Biochemist: This site mixes greasy side chains with acidic ones, so a binder has to cover nonpolar surface without stranding charges away from water. The target is 2-amino-4-hydroxy-6-hydroxymethyldihydropteridine diphosphokinase from Chloroflexota, and the binder is a nanobody, numbered sequentially rather than by an antibody scheme.

Target: MIAYLSIGTNTNHRANIEAALNLLRQQVTVTAVSDIHEFADHRGGALVYWNLAVAIETDLTQEALKRDVLRQIERTLGRDRSSELVTIDLDIVMFDGKSTPDIELDHVAIPLAEIMPSS

Starting nanobody: QVKLEESGGGLVQAGGSLRLSCAASGRTDGLFAMGWFRQTPGKERELVAAINLRRGSTHYADSVKGRFTISRDNAKSTVYLQMNSLKPEDTAVYYCAALDVETVSLYWGPGTQVTVSS

The predicted pose of the binder on its target:
Amino acid sequence: MIAYLSIGTNTNHRANIEAALNLLRQQVTVTAVSDIHEFADHRGGALVYWNLAVAIETDLTQEALKRDVLRQIERTLGRDRSSELVTIDLDIVMFDGKSTPDIELDHVAIPLAEIMPSS
Amino acid sequence: QVKLEESGGGLVQAGGSLRLSCAASGRTDGLFAMGWFRQTPGKERELVAAINLRRGSTHYADSVKGRFTISRDNAKSTVYLQMNSLKPEDTAVYYCAALDVETVSLYWGPGTQVTVSS
């Protein structure tokens, strides 16, 4: 299965992204990584986001990938959902050729375009 | 399904300006983002600028912020790249790209050469 992930952080940007990628590579095969892009918080917050996209190969189901890999990485890096600080956010935006509505968000679509295969 | 055609490339002296155009034709109703990438020999294509066709929001590479402006004319299915204060480092083939939300496909134009002389 091929899946595409969106990764974002608004704090300790380089360190959190590098830690997340290292942890991800321990669990799944990473086949492509986009450049890192800076975005303002589209909800009007003061904290700047760094976003990237990642392509992976996995035998996991979409639900198991989310539960057993992505949520675990977020927990390991101290994601506190009650805080405005986002140490790391890892989302599945396409799985086995099927996308989620988030693919239309600029911070998802722009990094994703760097690593998608050409038509 | 979707065809992209760039125009406006050419030779310009450093400090000058060029305006690139990209017209999309065919089944364009699924396109939600368009943009420009550039490539120099021996390097990977890099993003220059992108625009969301529905919201109008824009995004730029750091190297071009403040000098380049992307814009759209949805009635003509066309996006533009205004390139000001050009530098020799901007010399590249510029490719128009379009992202279709339904097929999650990235379409490319054939490219247009921009050459900035010192």

Structural biologist: All the structures and binding outcomes here are computed, not measured. The starting nanobody, our first parent sequence, has no reliable placement on the target.

Biochemist: Should I expect p.Arg54Gly with p.Arg55Glu to leave binding intact, or change it?

Structural biologist: Change it, for the worse, by prediction. CDR2 loses two positive charges and gains a negative one, which may suit an acidic site poorly.

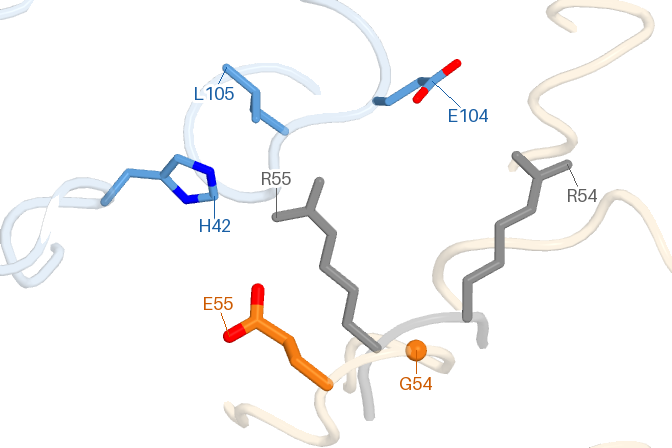
The mutations p.Arg54Gly and p.Arg55Glu near target His42, Glu104 and Leu105, with old side chains gray, new ones orange and target residues blue. Each close-up shows one of several predicted models, with close polar atoms joined by dashes; the text follows the consensus of the predictions, so the two can differ.

Biochemist: Which way does affinity move with p.Arg54Leu and p.Val104Thr?

Structural biologist: Downward, in the prediction. CDR2 loses a charge and CDR3 gains a hydroxyl, but without a dependable pose I can't blame either.

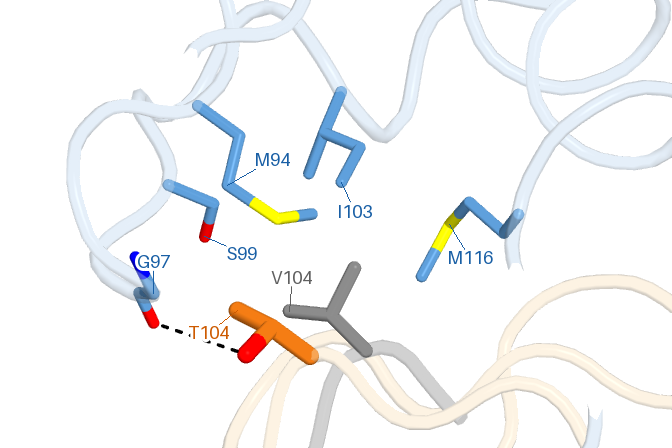
The mutation p.Val104Thr near target Met94, Ile103 and Met116.

Biochemist: Would you classify p.Arg54Ser with p.Leu99Arg as affinity-enhancing, affinity-reducing or neutral?

Structural biologist: Affinity-reducing, as modelled. In effect a positive charge moves from CDR2 to CDR3, replacing a hydrophobic side chain. No trustworthy contacts explain the result.

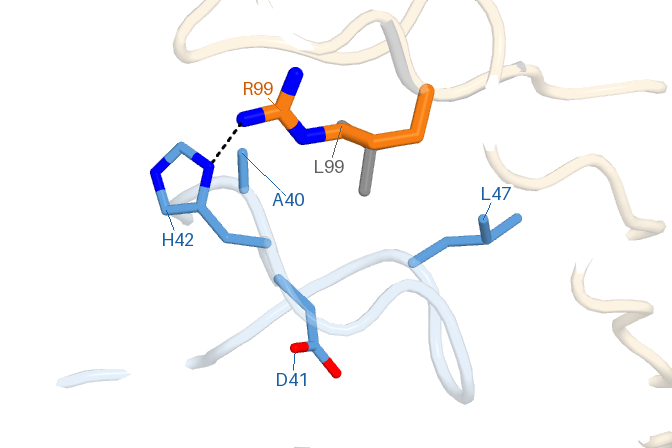
The mutation p.Leu99Arg near target Ala40, Asp41 and His42, with the old binder laid onto the new pose.

Biochemist: What's the binding outcome of p.His59Val?

Structural biologist: A predicted reduction. Valine lacks the ring and hydrogen-bonding nitrogens of this CDR2 histidine. Either could matter, though the placement remains uncertain.

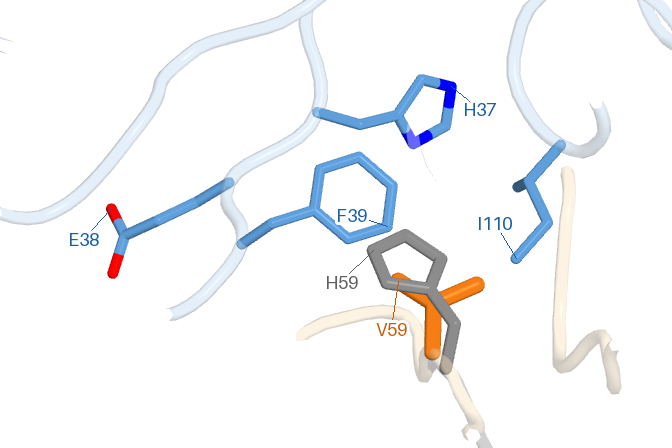
The mutation p.His59Val near target His37, Phe39 and Ile110.

Biochemist: How would p.His59Val plus p.Val104Phe change engagement with the target?

Structural biologist: It weakens predicted engagement. An aromatic ring in CDR3 doesn't rescue the histidine replacement, and no clear pose emerges.

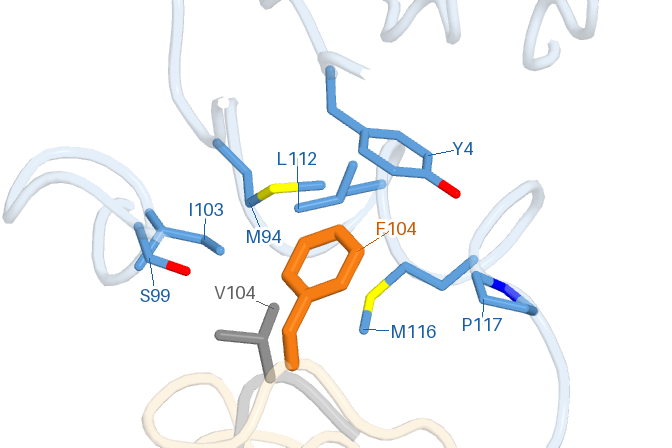
The mutation p.Val104Phe near target Met94, Ile103 and Met116.

Biochemist: How does p.Arg54Lys with p.Ser105Thr compare with the parent sequence?

Structural biologist: It probably matches it in predicted binding. Both mutations are conservative, keeping a charge in CDR2 and a hydroxyl in CDR3. The pose stays unresolved, and neither is kept.

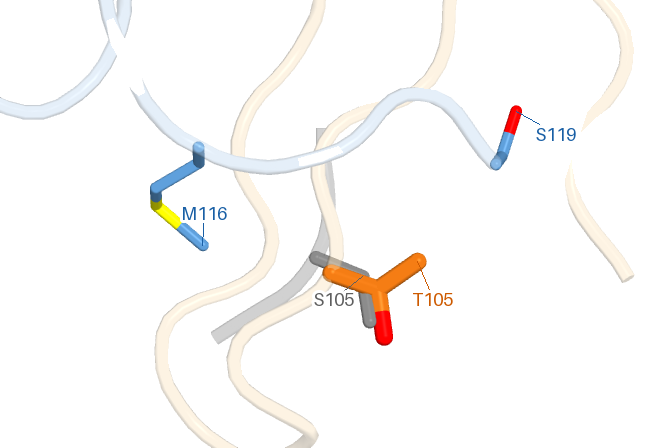
The mutation p.Ser105Thr near target Met116 and Ser119.

Biochemist: Should I expect p.Ser105Tyr to preserve binding, or change it?

Structural biologist: Expect a change for the worse. The CDR3 hydroxyl now sits on a bulky ring, but there is no reliable interface to show why that hurts.

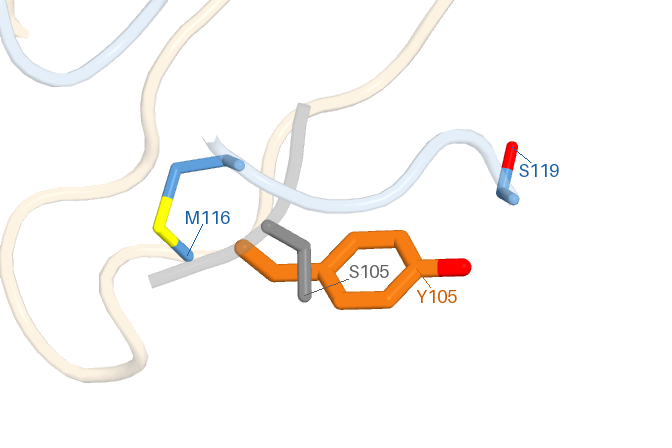
The mutation p.Ser105Tyr near target Met116 and Ser119.

Biochemist: Where does affinity go with p.Leu99Phe and p.Leu106Met?

Structural biologist: Upward, by prediction, and a well-defined pose appears. In CDR3, Phe99 rests against target Ile103 and Ala109, a nonpolar patch suited to an aromatic ring. Met106 lies against target Ala113 and forms backbone hydrogen bonds with target Ser119. Better hydrophobic fit may settle the loop, though I can't divide the credit. Both mutations join the parent sequence.

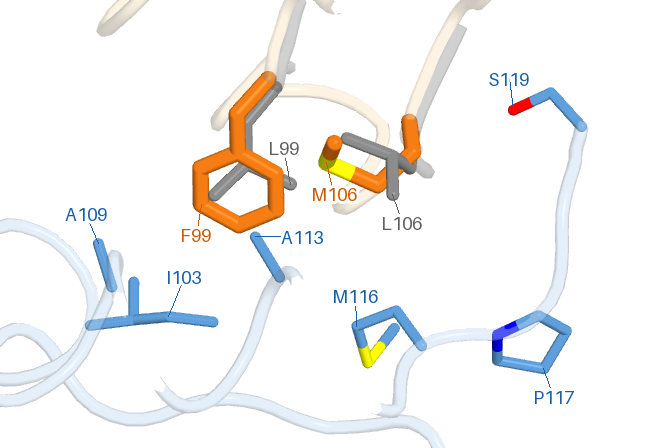
The mutations p.Leu99Phe and p.Leu106Met near target Ile103, Ala109, Ala113 and Ser119.

Biochemist: Is p.Arg54Pro with p.Tyr107Glu enhancing, reducing or neutral?

Structural biologist: Strongly affinity-reducing, as computed. In the parent sequence, Arg54 forms a salt bridge with target Glu104, while Tyr107 in CDR3 grazes target Ser119. Proline removes that charge and constrains the backbone, and glutamate brings another acid toward an acidic site. The mutant has no clear placement.

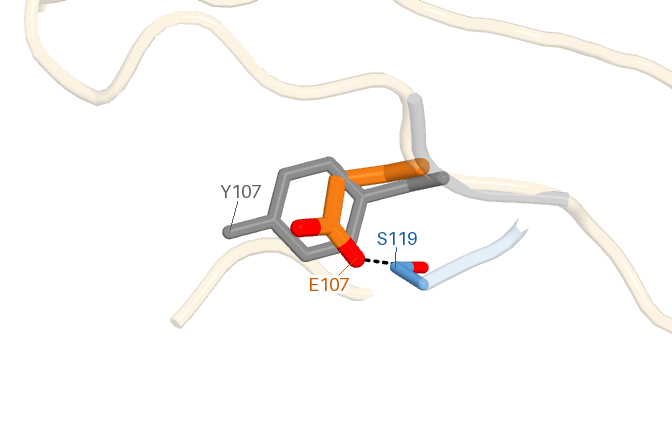
The mutation p.Tyr107Glu near target Ser119.

Biochemist: What's the outcome of p.Phe32Arg with p.His59Ile?

Structural biologist: A large reduction in predicted binding. Phe32 in CDR1 lies against target Glu104 and Ala109. His59 hydrogen-bonds to target His37 and nestles among that residue, Phe39 and Ile110. Isoleucine can't make that bond, and arginine puts a charge where a nonpolar ring sat. Either could explain why the pose becomes uncertain.

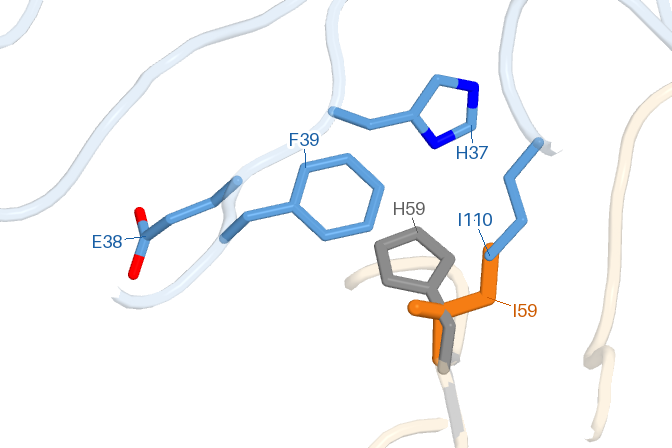
The mutation p.His59Ile near target His37, Phe39 and Ile110, with the mutant laid onto the earlier design's pose.

Biochemist: How would p.Val101Tyr alter engagement?

Structural biologist: It greatly weakens modelled engagement. Val101 in CDR3 sits against target Glu104, whereas with tyrosine the nanobody has no dependable position. I infer that the larger ring is hard to accommodate.

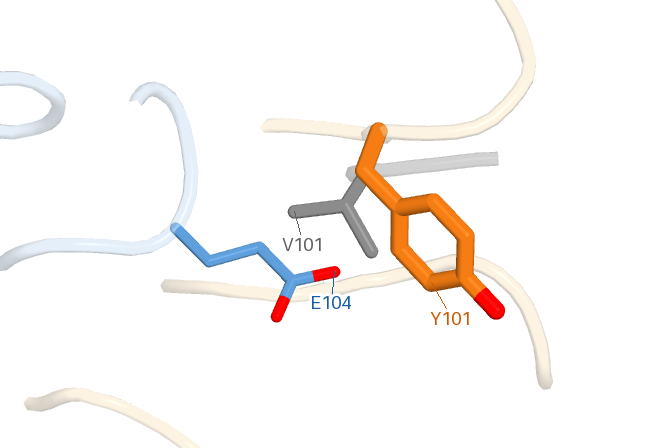
The mutation p.Val101Tyr near target Glu104.

Biochemist: Evaluate p.Phe99Leu with p.Val104Ala against the parent sequence.

Structural biologist: It probably underperforms, going by the prediction. Phe99 contacts target Ile103 and Ala109, and the nanobody's Val104 contacts target Met94 and Ile103. Shrinking both removes nonpolar surface, which plausibly explains the loss of a defined pose.

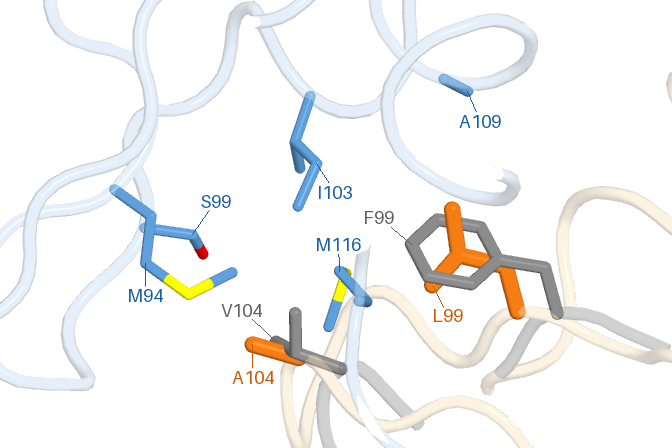
The mutations p.Phe99Leu and p.Val104Ala near target Met94, Ile103 and Ala109.

Biochemist: On this parent sequence, does p.Ser105Tyr leave binding intact, or change it?

Structural biologist: The predicted change is again for the worse. Ser105 only brushes target Ser119, yet the tyrosine mutant can't be placed reliably. A light contact may not mean spare room.

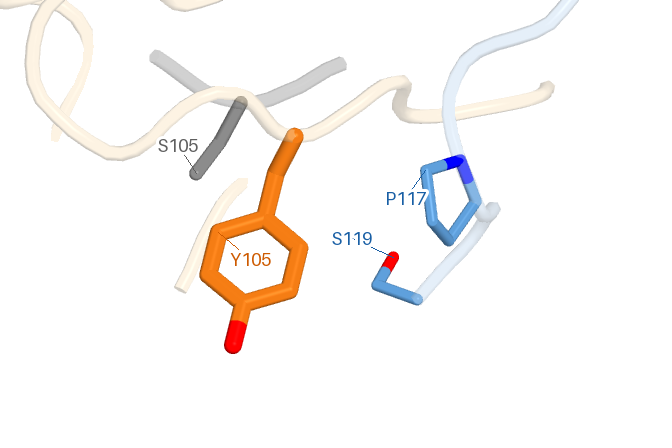
The mutation p.Ser105Tyr near target Pro117 and Ser119.

Biochemist: Which direction does affinity take with p.Asn52Ser and p.Arg55Ile?

Structural biologist: Sharply downward, as modelled. Both original CDR2 residues engage target Asp106, Asn52 through a hydrogen bond and Arg55 through a salt bridge. Serine is shorter and isoleucine uncharged, so that carboxylate may lose both partners. No convincing pose remains.

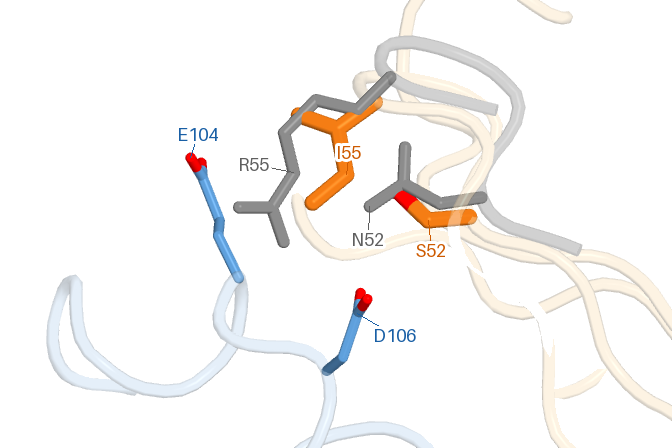
The mutations p.Asn52Ser and p.Arg55Ile near target Glu104 and Asp106.

Biochemist: How would you classify p.Ala33Val?

Structural biologist: Affinity-enhancing, by prediction. Ala33 in CDR1 makes no consistent contact, while valine just reaches target Ala109 and Ile110. Elsewhere, Phe99 gains contacts with target Leu112 and Met116, and Val101 loses its contact with target Glu104. The benefit may therefore come partly from a reseating of CDR3. Val33 is carried forward.

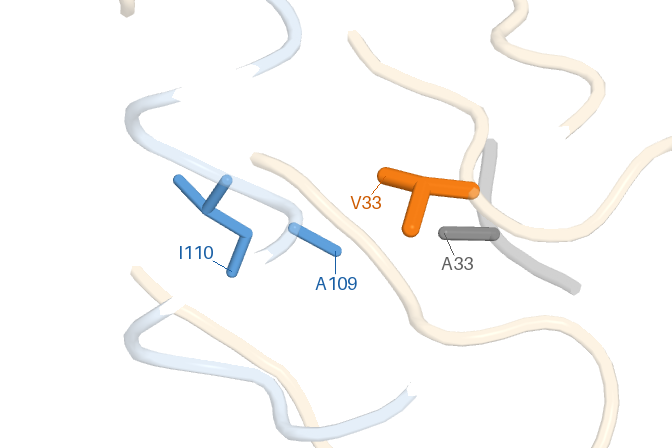
The mutation p.Ala33Val near target Ala109 and Ile110.

Biochemist: What's the binding outcome of p.Phe32Leu with p.Val104Phe?

Structural biologist: A large predicted improvement, and both are kept. In this parent sequence Phe32 contacts only target Glu104, while Leu32 also reaches target Ala109. The nanobody's Val104 now touches target Met94 and Met116, and phenylalanine keeps those while adding target Ser99 and Ile103.

Elsewhere, Asn52 gains a hydrogen bond to the backbone of target Glu104, and Met106 gains a backbone-to-backbone bond with target Pro117. Ser105 trades a hydrogen bond to target Ser119 for packing, and the nanobody's Leu47 loses contact with target His37.

The new ring may fill its hydrophobic patch better, but neither mutation is isolated. Phe104 also appears in the poorer mutant with p.His59Val, so its value may depend on context.

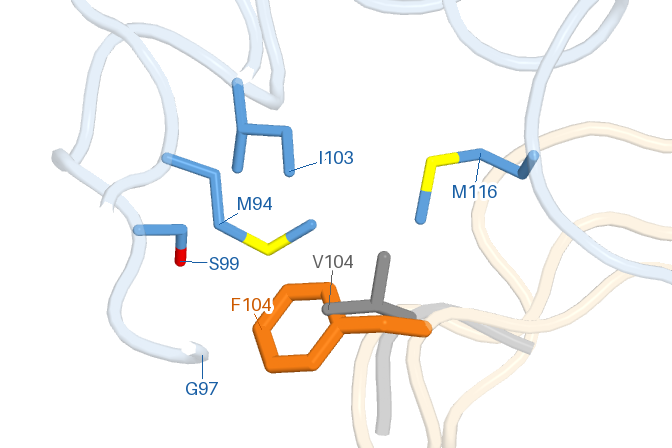
The mutation p.Val104Phe near target Met94, Ser99, Ile103 and Met116.

Biochemist: Which design comes out best overall?

Structural biologist: The one carrying p.Phe32Leu, p.Ala33Val, p.Leu99Phe, p.Val104Phe and p.Leu106Met. It is predicted to bind far better than the start, with a confidently modelled interface.

Final nanobody: QVKLEESGGGLVQAGGSLRLSCAASGRTDGLLVMGWFRQTPGKERELVAAINLRRGSTHYADSVKGRFTISRDNAKSTVYLQMNSLKPEDTAVYYCAAFDVETFSMYWGPGTQVTVSS

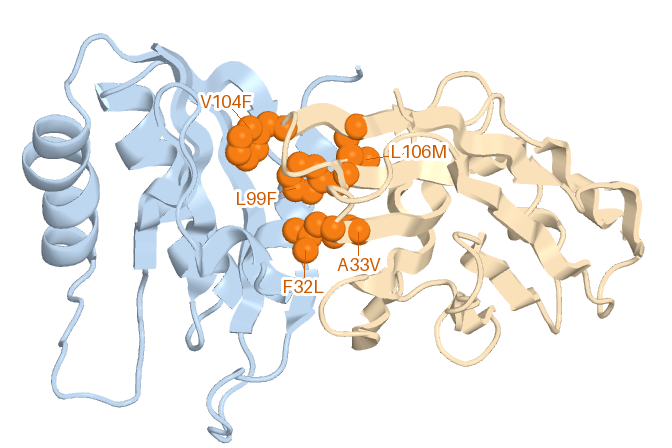
The whole final complex, with the target pale blue, the nanobody pale orange and side chains that differ from the start as orange spheres.

Biochemist: So what does this target want from a binder?

Structural biologist: The predictions favor large hydrophobic side chains at three CDR3 positions. Phe99 covers target Leu112, Ala113 and Met116, and Phe104 covers target Met94, Ser99, Ile103 and Met116. Met106 meets target Ala113 and Met116 while its backbone pairs with target Pro117 and Ser119. In CDR1, they favor the aliphatic Leu32 and Val33 around target Ala109. The framework takes part too, with Phe37 against target Glu114 and Trp108 hydrogen-bonded to target Ser118.

In CDR2, they favor polar partners: Arg54 for target Glu104, Asn52 and Ser57 for target Asp106, and His59 for target His37.

They disfavor tyrosine at nanobody positions 101 and 105, and valine at 59. Stripping CDR2 of positive charge or shrinking positions 99 and 104 also looks unfavorable, though that evidence comes only from paired mutations.